Student: How does a binder grip a site where greasy aromatic rings sit among positive charges and small polar groups? The target is the MSMEG_0570 family nitrogen starvation response protein from Verrucomicrobiota.

Its sequence: MPEVIFTVQLPSGETKRCYSPSSVVHDYFKTGEIMSVTEFTNRSRNALTEASERVRKKFGFSCTSAAAQLDEIEHFTSTQPPNATVRIVDI

The starting 90-residue minibinder: PHSLSLREFRRLMFELMRSYRNPMRDVEEQLKKDPSPEAVKRYMRALVKFAIEEHPEYRHRLESILITVEAFSADLLKEIFEEIMAEINQ

Modelled complex:
Amino acid sequence: MPEVIFTVQLPSGETKRCYSPSSVVHDYFKTGEIMSVTEFTNRSRNALTEASERVRKKFGFSCTSAAAQLDEIEHFTSTQPPNATVRIVDI
Amino acid sequence: PHSLSLREFRRLMFELMRSYRNPMRDVEEQLKKDPSPEAVKRYMRALVKFAIEEHPEYRHRLESILITVEAFSADLLKEIFEEIMAEINQ
């Protein structure tokens, strides 16, 4: 409940479950939203960077799970056409 | 908001720490460097304050947890933290 899972569908049809340590990700995505791979990658970077900073401000350390999730997102989007669509299946 | 019984605190704290298991594993790594009961108390306080900011709709319940963290000794909190993390890590 405090941690957020957002599930997305890639242009290939494959779904991915993505993690955020902060509810701030709700400010970046809505269920049912459709966007380009490029926009998804940019929004994900911004959301997870902000989420990680909230953790760092409160606990004094960098959140390893948020960093890993962003790396994974950048990895699986790097193989997709940048103008193809990503759908937010659930958040 | 009122302080919680030990049983209520353990139950609610378990639910909260489980919900933040990834940051709590990072806390465990940090505690290897500074395993003092006072460090545990600081991290439990930080977790509850973080949760209050993230979930204002649960503020009343979370404030009761925070009051209890402040009222309990650091030694007791460390014991509870270790019991909870052992369960989470199973």
């Amino acid at each position: 409940m405090p941690e957020v899972i957002f599930t997305v569908q890639l242009p290939s049809g494959e779904t991915k479950r993505c993690y955020s340590p902060s509810s701030v990700v709700h400010d970046y995505f809505k269920t049912g939203e459709i966007m380009s791979v490029t926009e998804f990658t940019n929004r994900s970077r911004n959301a997870l960077t902000e989420a990680s900073e909230r953790v760092r401000k409160k606990f004094g350390f960098s959140c390893t799970s948020a960093a890993a999730q962003l790396d994974e997102i950048e990895h699986f989007t790097s193989t997709q056409p940048p103008n193809a669509t990503v759908r937010i299946v659930d958040i | 908001p009122h302080s919680l019984s030990l049983r209520e605190f353990r139950r609610l704290m378990f639910e909260l720490m489980r919900s933040y298991r990834n940051p709590m594993r990072d806390v465990e790594e940090q505690l290897k460097k500074d395993p003092s009961p006072e460090a545990v108390k600081r991290y439990m306080r930080a977790l509850v304050k973080f949760a209050i900011e993230e979930h204002p709709e649960y503020r009343h319940r979370l404030e009761s947890i925070l009051i209890t963290v402040e009222a309990f000794s650091a030694d007791l909190l460390k014991e509870i933290f270790e019991e909870i993390m052992a369960e989470i890590n199973q």

Tutor: It has to cover the rings while giving polar groups partners to replace water. Every structure and binding outcome we discuss is computed, not measured.

Student: The first trial makes the binder swaps Y20N and E53D. Loop residue Tyr20 grazes target Glu3 and Pro21; Glu53, in helix 3, salt-bridges target Lys58. Might binding be poorer?

Tutor: No, it is predicted to improve, so both swaps stay. Asn20 brushes target Met1, and Asp53 keeps the bridge with a shorter side chain. These contacts don't explain the gain.

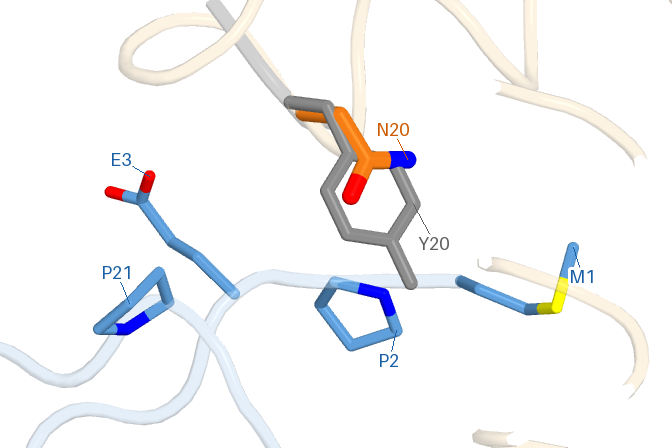
Y20N near target Met1, Glu3 and Pro21, with the old side chain gray, the new orange and the target blue. Here and below, any dashes link polar atoms that lie close in one sampled model; some don't hold up in repeat predictions, and the text doesn't count them.

Student: Would L16F, D26R and F50Y help or hurt? Leu16 grazes target Met1, Asp26 in helix 2 hydrogen-bonds to target Thr64, and Phe50 in helix 3 nestles among target Arg54, Val55, Lys58 and Phe59.

Tutor: Hurt badly, by prediction, leaving no reliable binding arrangement. Arginine may forfeit aspartate's hydrogen bonding, or tyrosine's hydroxyl may fit poorly among the target's side chains.

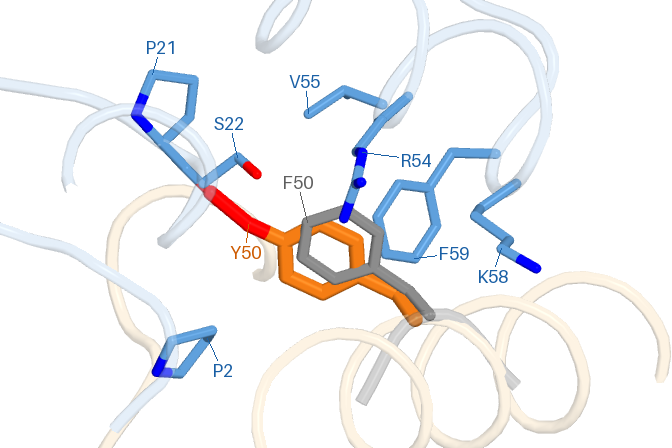
F50Y among target Arg54, Val55, Lys58 and Phe59.

Student: Comment on whether D26Y with E54T favours binding. Asp26 bonds to target Thr64; Glu54, in helix 3, hydrogen-bonds to target Ser22 and Ser23 and salt-bridges target Arg54.

Tutor: It strongly disfavours predicted binding, and no convincing complex emerges. Removing the carboxylates probably leaves those polar partners unsatisfied.

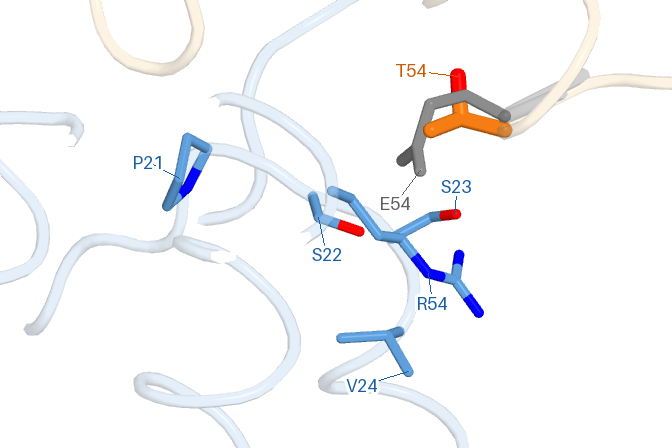
E54T overlaid on the earlier pose, near target Ser22, Ser23 and Arg54.

Student: Might F50Q, E54H and H55Y weaken binding? Phe50 meets target Val55 and Phe59, Glu54 the target serines, and loop residue His55 target Met1.

Tutor: Yes, far poorer binding is expected, with placement uncertain. Losing both a hydrophobic ring and a negative charge could explain it.

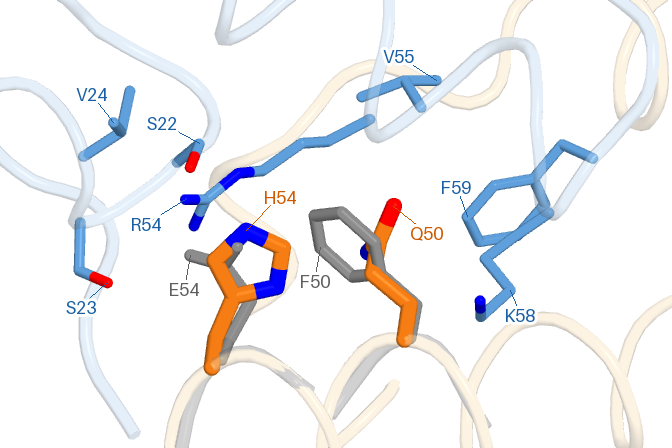
E54H and F50Q overlaid on the earlier pose, near target Ser23, Arg54 and Phe59.

Student: Would N22H with D26E help or hurt? Asn22, in helix 2, hydrogen-bonds to target Glu3, Tyr19 and Ser65; Asp26 to target Thr64's side chain and backbone.

Tutor: Hurt, the prediction says. His22 retains hydrogen bonding only to target Glu3, and Glu26 loses the backbone bond, although binder Pro23 gains contact with target Phe59. Either polar loss might be responsible.

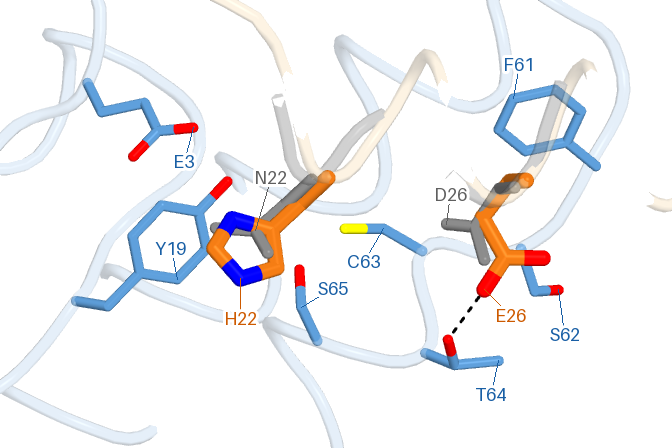
D26E and N22H near target Glu3, Tyr19, Thr64 and Ser65.

Student: Does N20Y with K49E favour or disfavour binding? Asn20 brushes target Met1; Lys49, in helix 3, lies against target Lys58.

Tutor: It favours predicted binding and becomes the best design so far. The restored Tyr20 grazes target Pro21, while Glu49 still meets target Lys58. Relieving repulsion between lysines plausibly helps, though that swap isn't isolated.

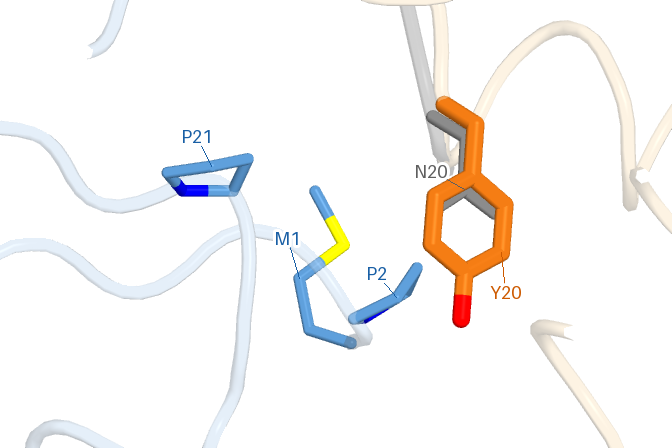
N20Y near target Met1, Pro2 and Pro21.

Student: Might Y20F with H55N bind more poorly? Tyr20 skims target Pro21, and His55 rests on target Met1.

Tutor: No, predicted binding is similar, and neither swap is adopted here. Both new residues touch target Met1. Binder Asn22 gains a hydrogen bond to target Ser65 while binder Met24 leaves target Phe59, perhaps an even trade.

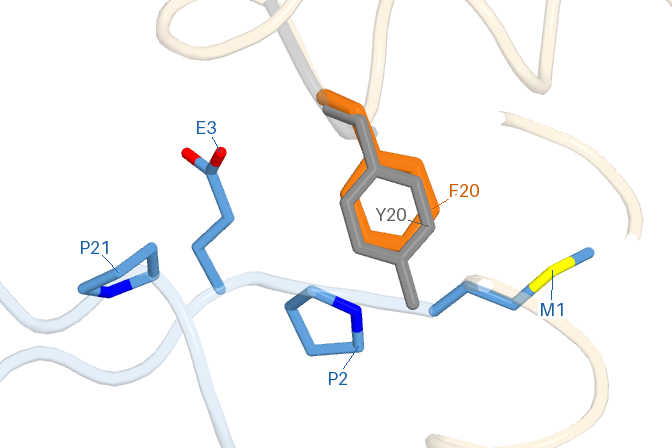
Y20F near target Met1, Glu3 and Pro21.

Student: Would Q30H, A46G and Q90D help or hurt? Gln30 in helix 2 touches target Phe61, Ala46 in helix 3 touches target Phe59, and Gln90 has no lasting partner.

Tutor: Hurt greatly, as modelled. His30 keeps its contact and Asp90 stays unengaged, but Gly46 only grazes target Lys58 and Phe59, and binder Met24 loses that ring. Glycine may leave a gap and loosen the helix.

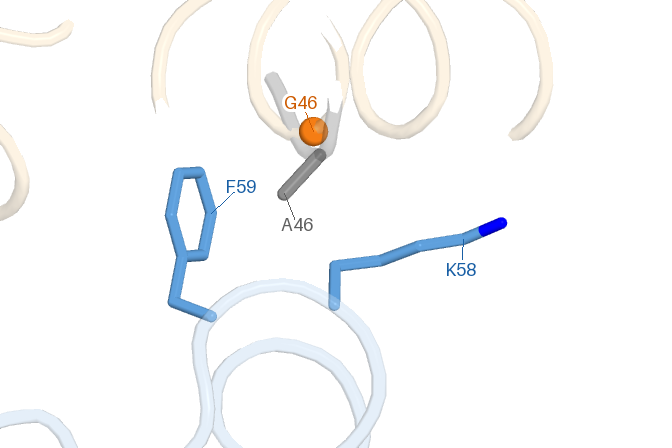
A46G beside target Lys58 and Phe59.

Student: Comment on Y20F with E54M. Tyr20 skims target Pro21; Glu54 engages target Ser22, Ser23 and Arg54.

Tutor: The pair strongly disfavours computed binding, giving no dependable complex. Y20F was tolerated earlier, so suspicion falls on methionine, which cannot reproduce a carboxylate's bonding.

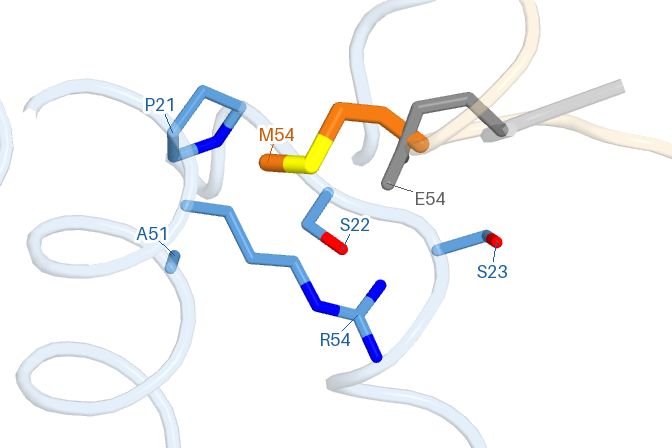
E54M near target Ser22, Ser23 and Arg54.

Student: Might N22F, Q30N and D53S weaken binding? The old residues meet target Tyr19 and Ser65, target Phe61, and target Lys58, respectively.

Tutor: Yes, much poorer binding is expected, with no trustworthy contacts to read. Added bulk at binder position 22 or the lost salt bridge could contribute.

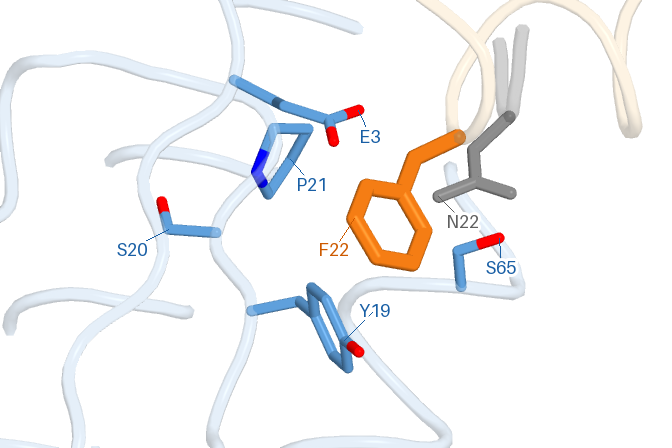
N22F near target Glu3, Tyr19 and Ser65.

Student: Would N22K, F50L and E54I help or hurt? Asn22 touches target Tyr19, Phe50 target Val55 and Phe59, and Glu54 the target serines.

Tutor: Hurt severely, in a prediction that cannot settle the binder's position. Leucine may cover less than the ring, and isoleucine's side chain cannot hydrogen-bond.

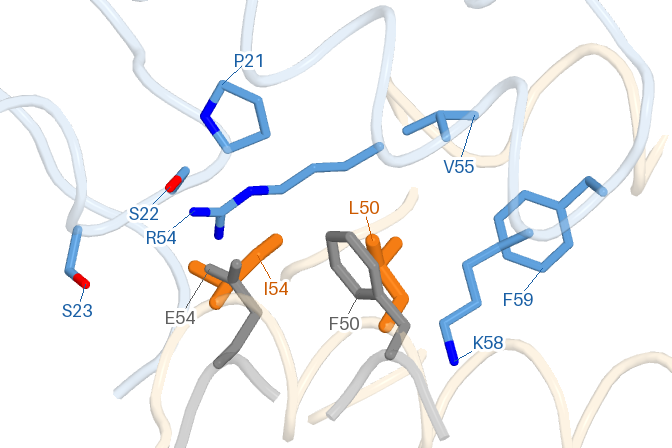
E54I and F50L near target Ser22, Arg54 and Phe59.

Student: Does D26P with V27E favour or disfavour binding? Asp26 bonds to target Thr64; its neighbour Val27 lies against target Phe59 and Phe61.

Tutor: It heavily disfavours predicted binding, leaving the interface unresolved. Proline may distort helix 2, while glutamate would put charge against greasy rings.

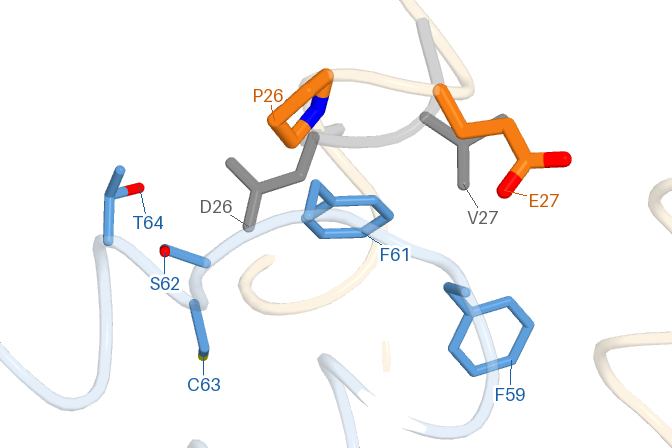
D26P and V27E near target Phe59, Phe61 and Thr64.

Student: Might Y43E, A46K and F50Q weaken binding? Tyr43, Ala46 and Phe50 all contact target Phe59 from helix 3.

Tutor: Yes, far weaker binding is expected, without a credible arrangement. Polar replacements probably dismantle the hydrophobic cradle around that ring.

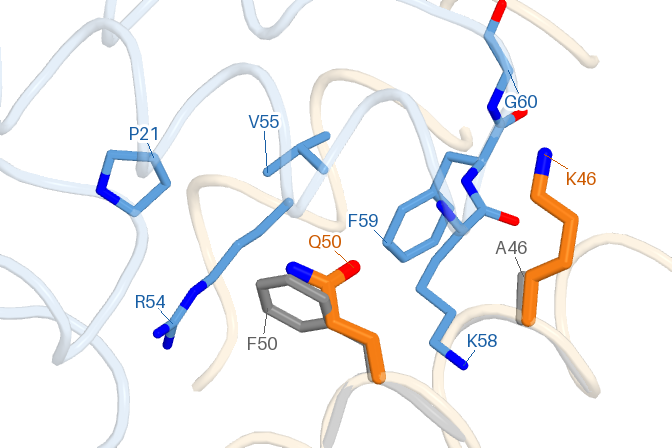
F50Q and A46K overlaid on the earlier pose, near target Val55, Lys58 and Phe59.

Student: Would N22H, L47F and E49L help or hurt? Asn22 touches target Tyr19 and Ser65, Leu47 target Phe59, and Glu49 target Lys58.

Tutor: Hurt considerably, by prediction. His22 bonds to target Glu3 but leaves target Ser65, and Leu49 scarcely reaches the lysine. Phe47 meets target Phe59 while binder Met24 loses it, suggesting crowding; the lost charge may also matter.

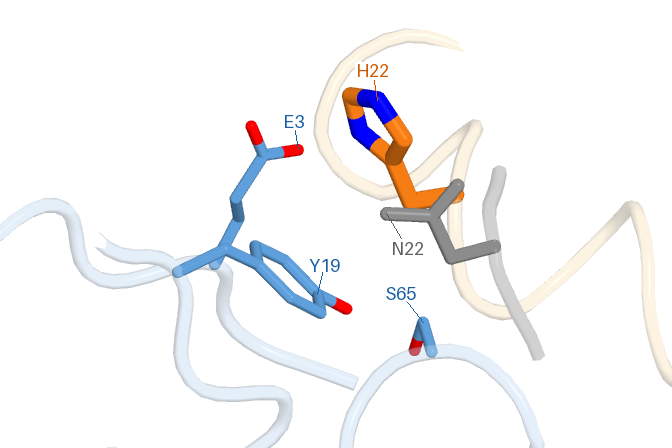
N22H near target Glu3, Tyr19 and Ser65.

Student: Comment on A46G with E49K. Ala46 touches target Phe59, and Glu49 target Lys58.

Tutor: They sharply disfavour modelled binding, with no clear docking. Lys49 was compatible with docking earlier, so glycine seems the larger problem, perhaps compounded by charge repulsion.

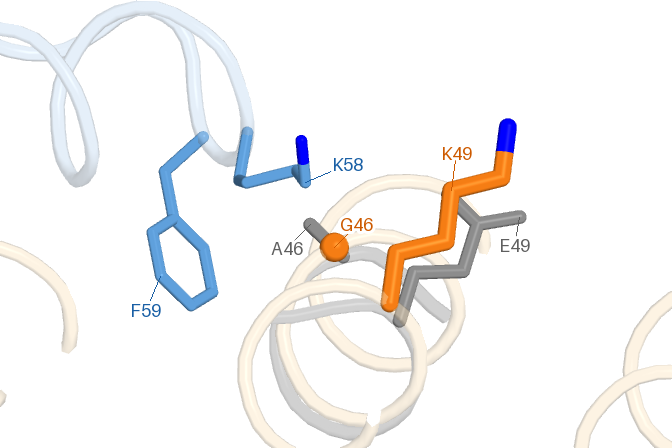
A46G and E49K beside target Lys58 and Phe59.

Student: Might Y20F with F50K bind more poorly? Tyr20 grazes target Pro21; Phe50 leans on the target helix bearing Val55 and Phe59.

Tutor: Yes, far poorer binding is expected, with uncertain geometry. Lysine is the likelier cause, replacing a hydrophobic ring with positive charge beside target Arg54 and Lys58.

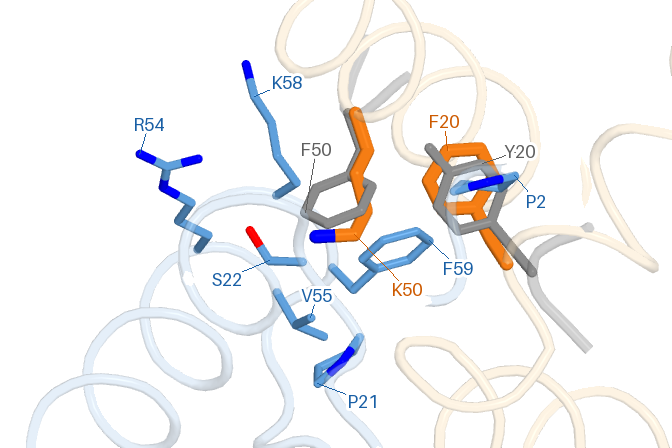
F50K and Y20F overlaid on the earlier pose, near target Pro21, Arg54 and Lys58.

Student: Would F50K with D53G help or hurt? Phe50 covers that same patch, and Asp53 pairs with target Lys58.

Tutor: Hurt greatly; no reliable complex is predicted. Glycine removes the bridging charge and may soften helix 3, probably adding to the loss of the ring.

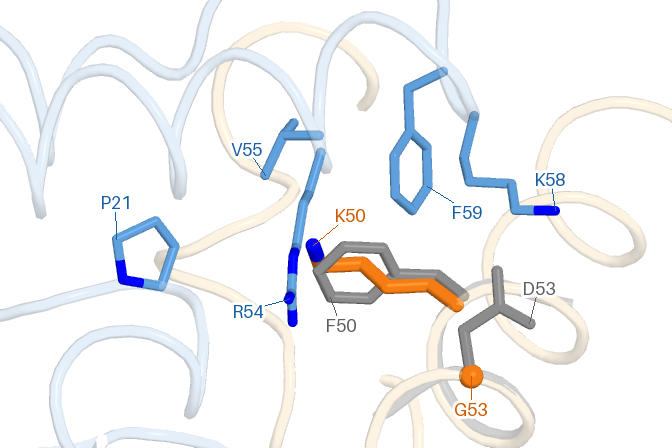
F50K and D53G overlaid on the earlier pose, near target Arg54, Lys58 and Phe59.

Student: Do P23L, D26E and H55N favour or disfavour binding? Pro23, in helix 2, grazes target Tyr19 and Phe61, Asp26 bonds to target Thr64, and His55 touches target Met1.

Tutor: They favour predicted binding, and all are kept. Leu23 lies against target Val55, Phe59 and Phe61, and its backbone hydrogen-bonds to target Glu3. Glu26 bonds to the backbones and side chains of target Thr64 and Ser65. Binder Asn55 and Tyr20 bond to target Met1's backbone, and binder Ser19 pairs backbones with target Glu3.

Leucine offers hydrophobic reach and a backbone NH that proline lacks, which may also seat Glu26 better. D26E fared worse alongside N22H, so context seems important, and no single swap earns the credit.

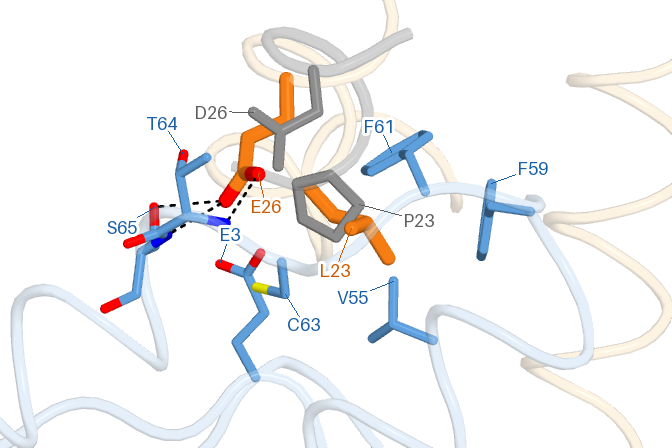
D26E and P23L near target Glu3, Phe59, Phe61, Thr64 and Ser65.

Student: Might N22G with L76K bind more poorly? Asn22 now bonds to target Glu3 and touches target Tyr19; Leu76, in helix 5, has no persistent target contact.

Tutor: No, similar binding is expected, so neither is kept. Gly22 preserves the backbone bond to target Glu3, suggesting the side chain is dispensable here. Lys76 stays unengaged, and binder Tyr58 loses target Met1.

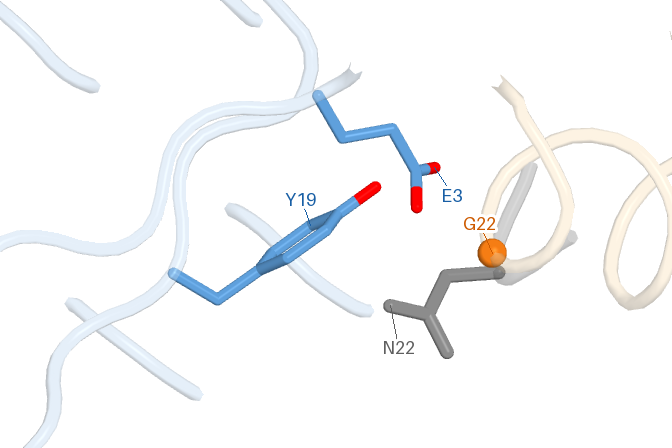
N22G near target Glu3 and Tyr19.

Student: Which design is best overall?

Tutor: The one carrying P23L, D26E, K49E, E53D and H55N, predicted to bind far better than the start.

Its sequence: PHSLSLREFRRLMFELMRSYRNLMREVEEQLKKDPSPEAVKRYMRALVEFAIDENPEYRHRLESILITVEAFSADLLKEIFEEIMAEINQ

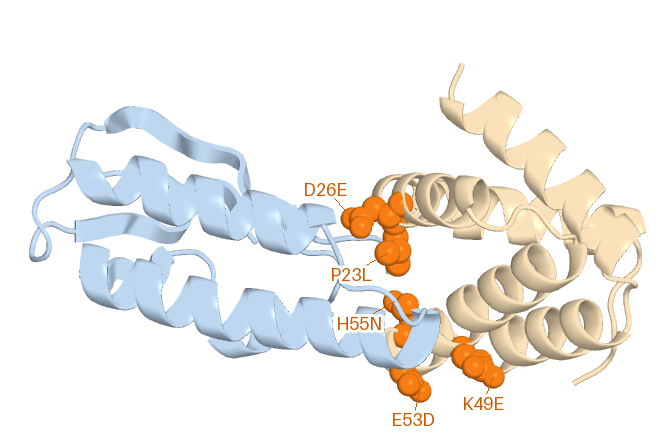
The final complex, with the target pale blue, the binder pale orange and side chains differing from the start as orange spheres.

Student: What does this target want from a binder?

Tutor: The predictions favour a hydrophobic cradle for target Val55, Phe59 and Phe61: aliphatic Leu23, Met24, Val27 and Leu47, small Ala46, and aromatic Tyr43 and Phe50 on the binder. Around it they favour acids, with Glu54 facing target Ser22, Ser23 and Arg54, Glu49 and Asp53 beside target Lys58, and Glu26, in Leu23's company, reaching target Thr64 and Ser65. Backbone hydrogen bonds with target Met1 and Glu3 complete the edge, where binder positions 20 and 55 allow some variety.

Because the swaps come in groups, individual lessons remain inferences. Still, the predictions argue against charge inside the cradle, glycine at binder position 46, and replacing binder Phe50 or Glu54.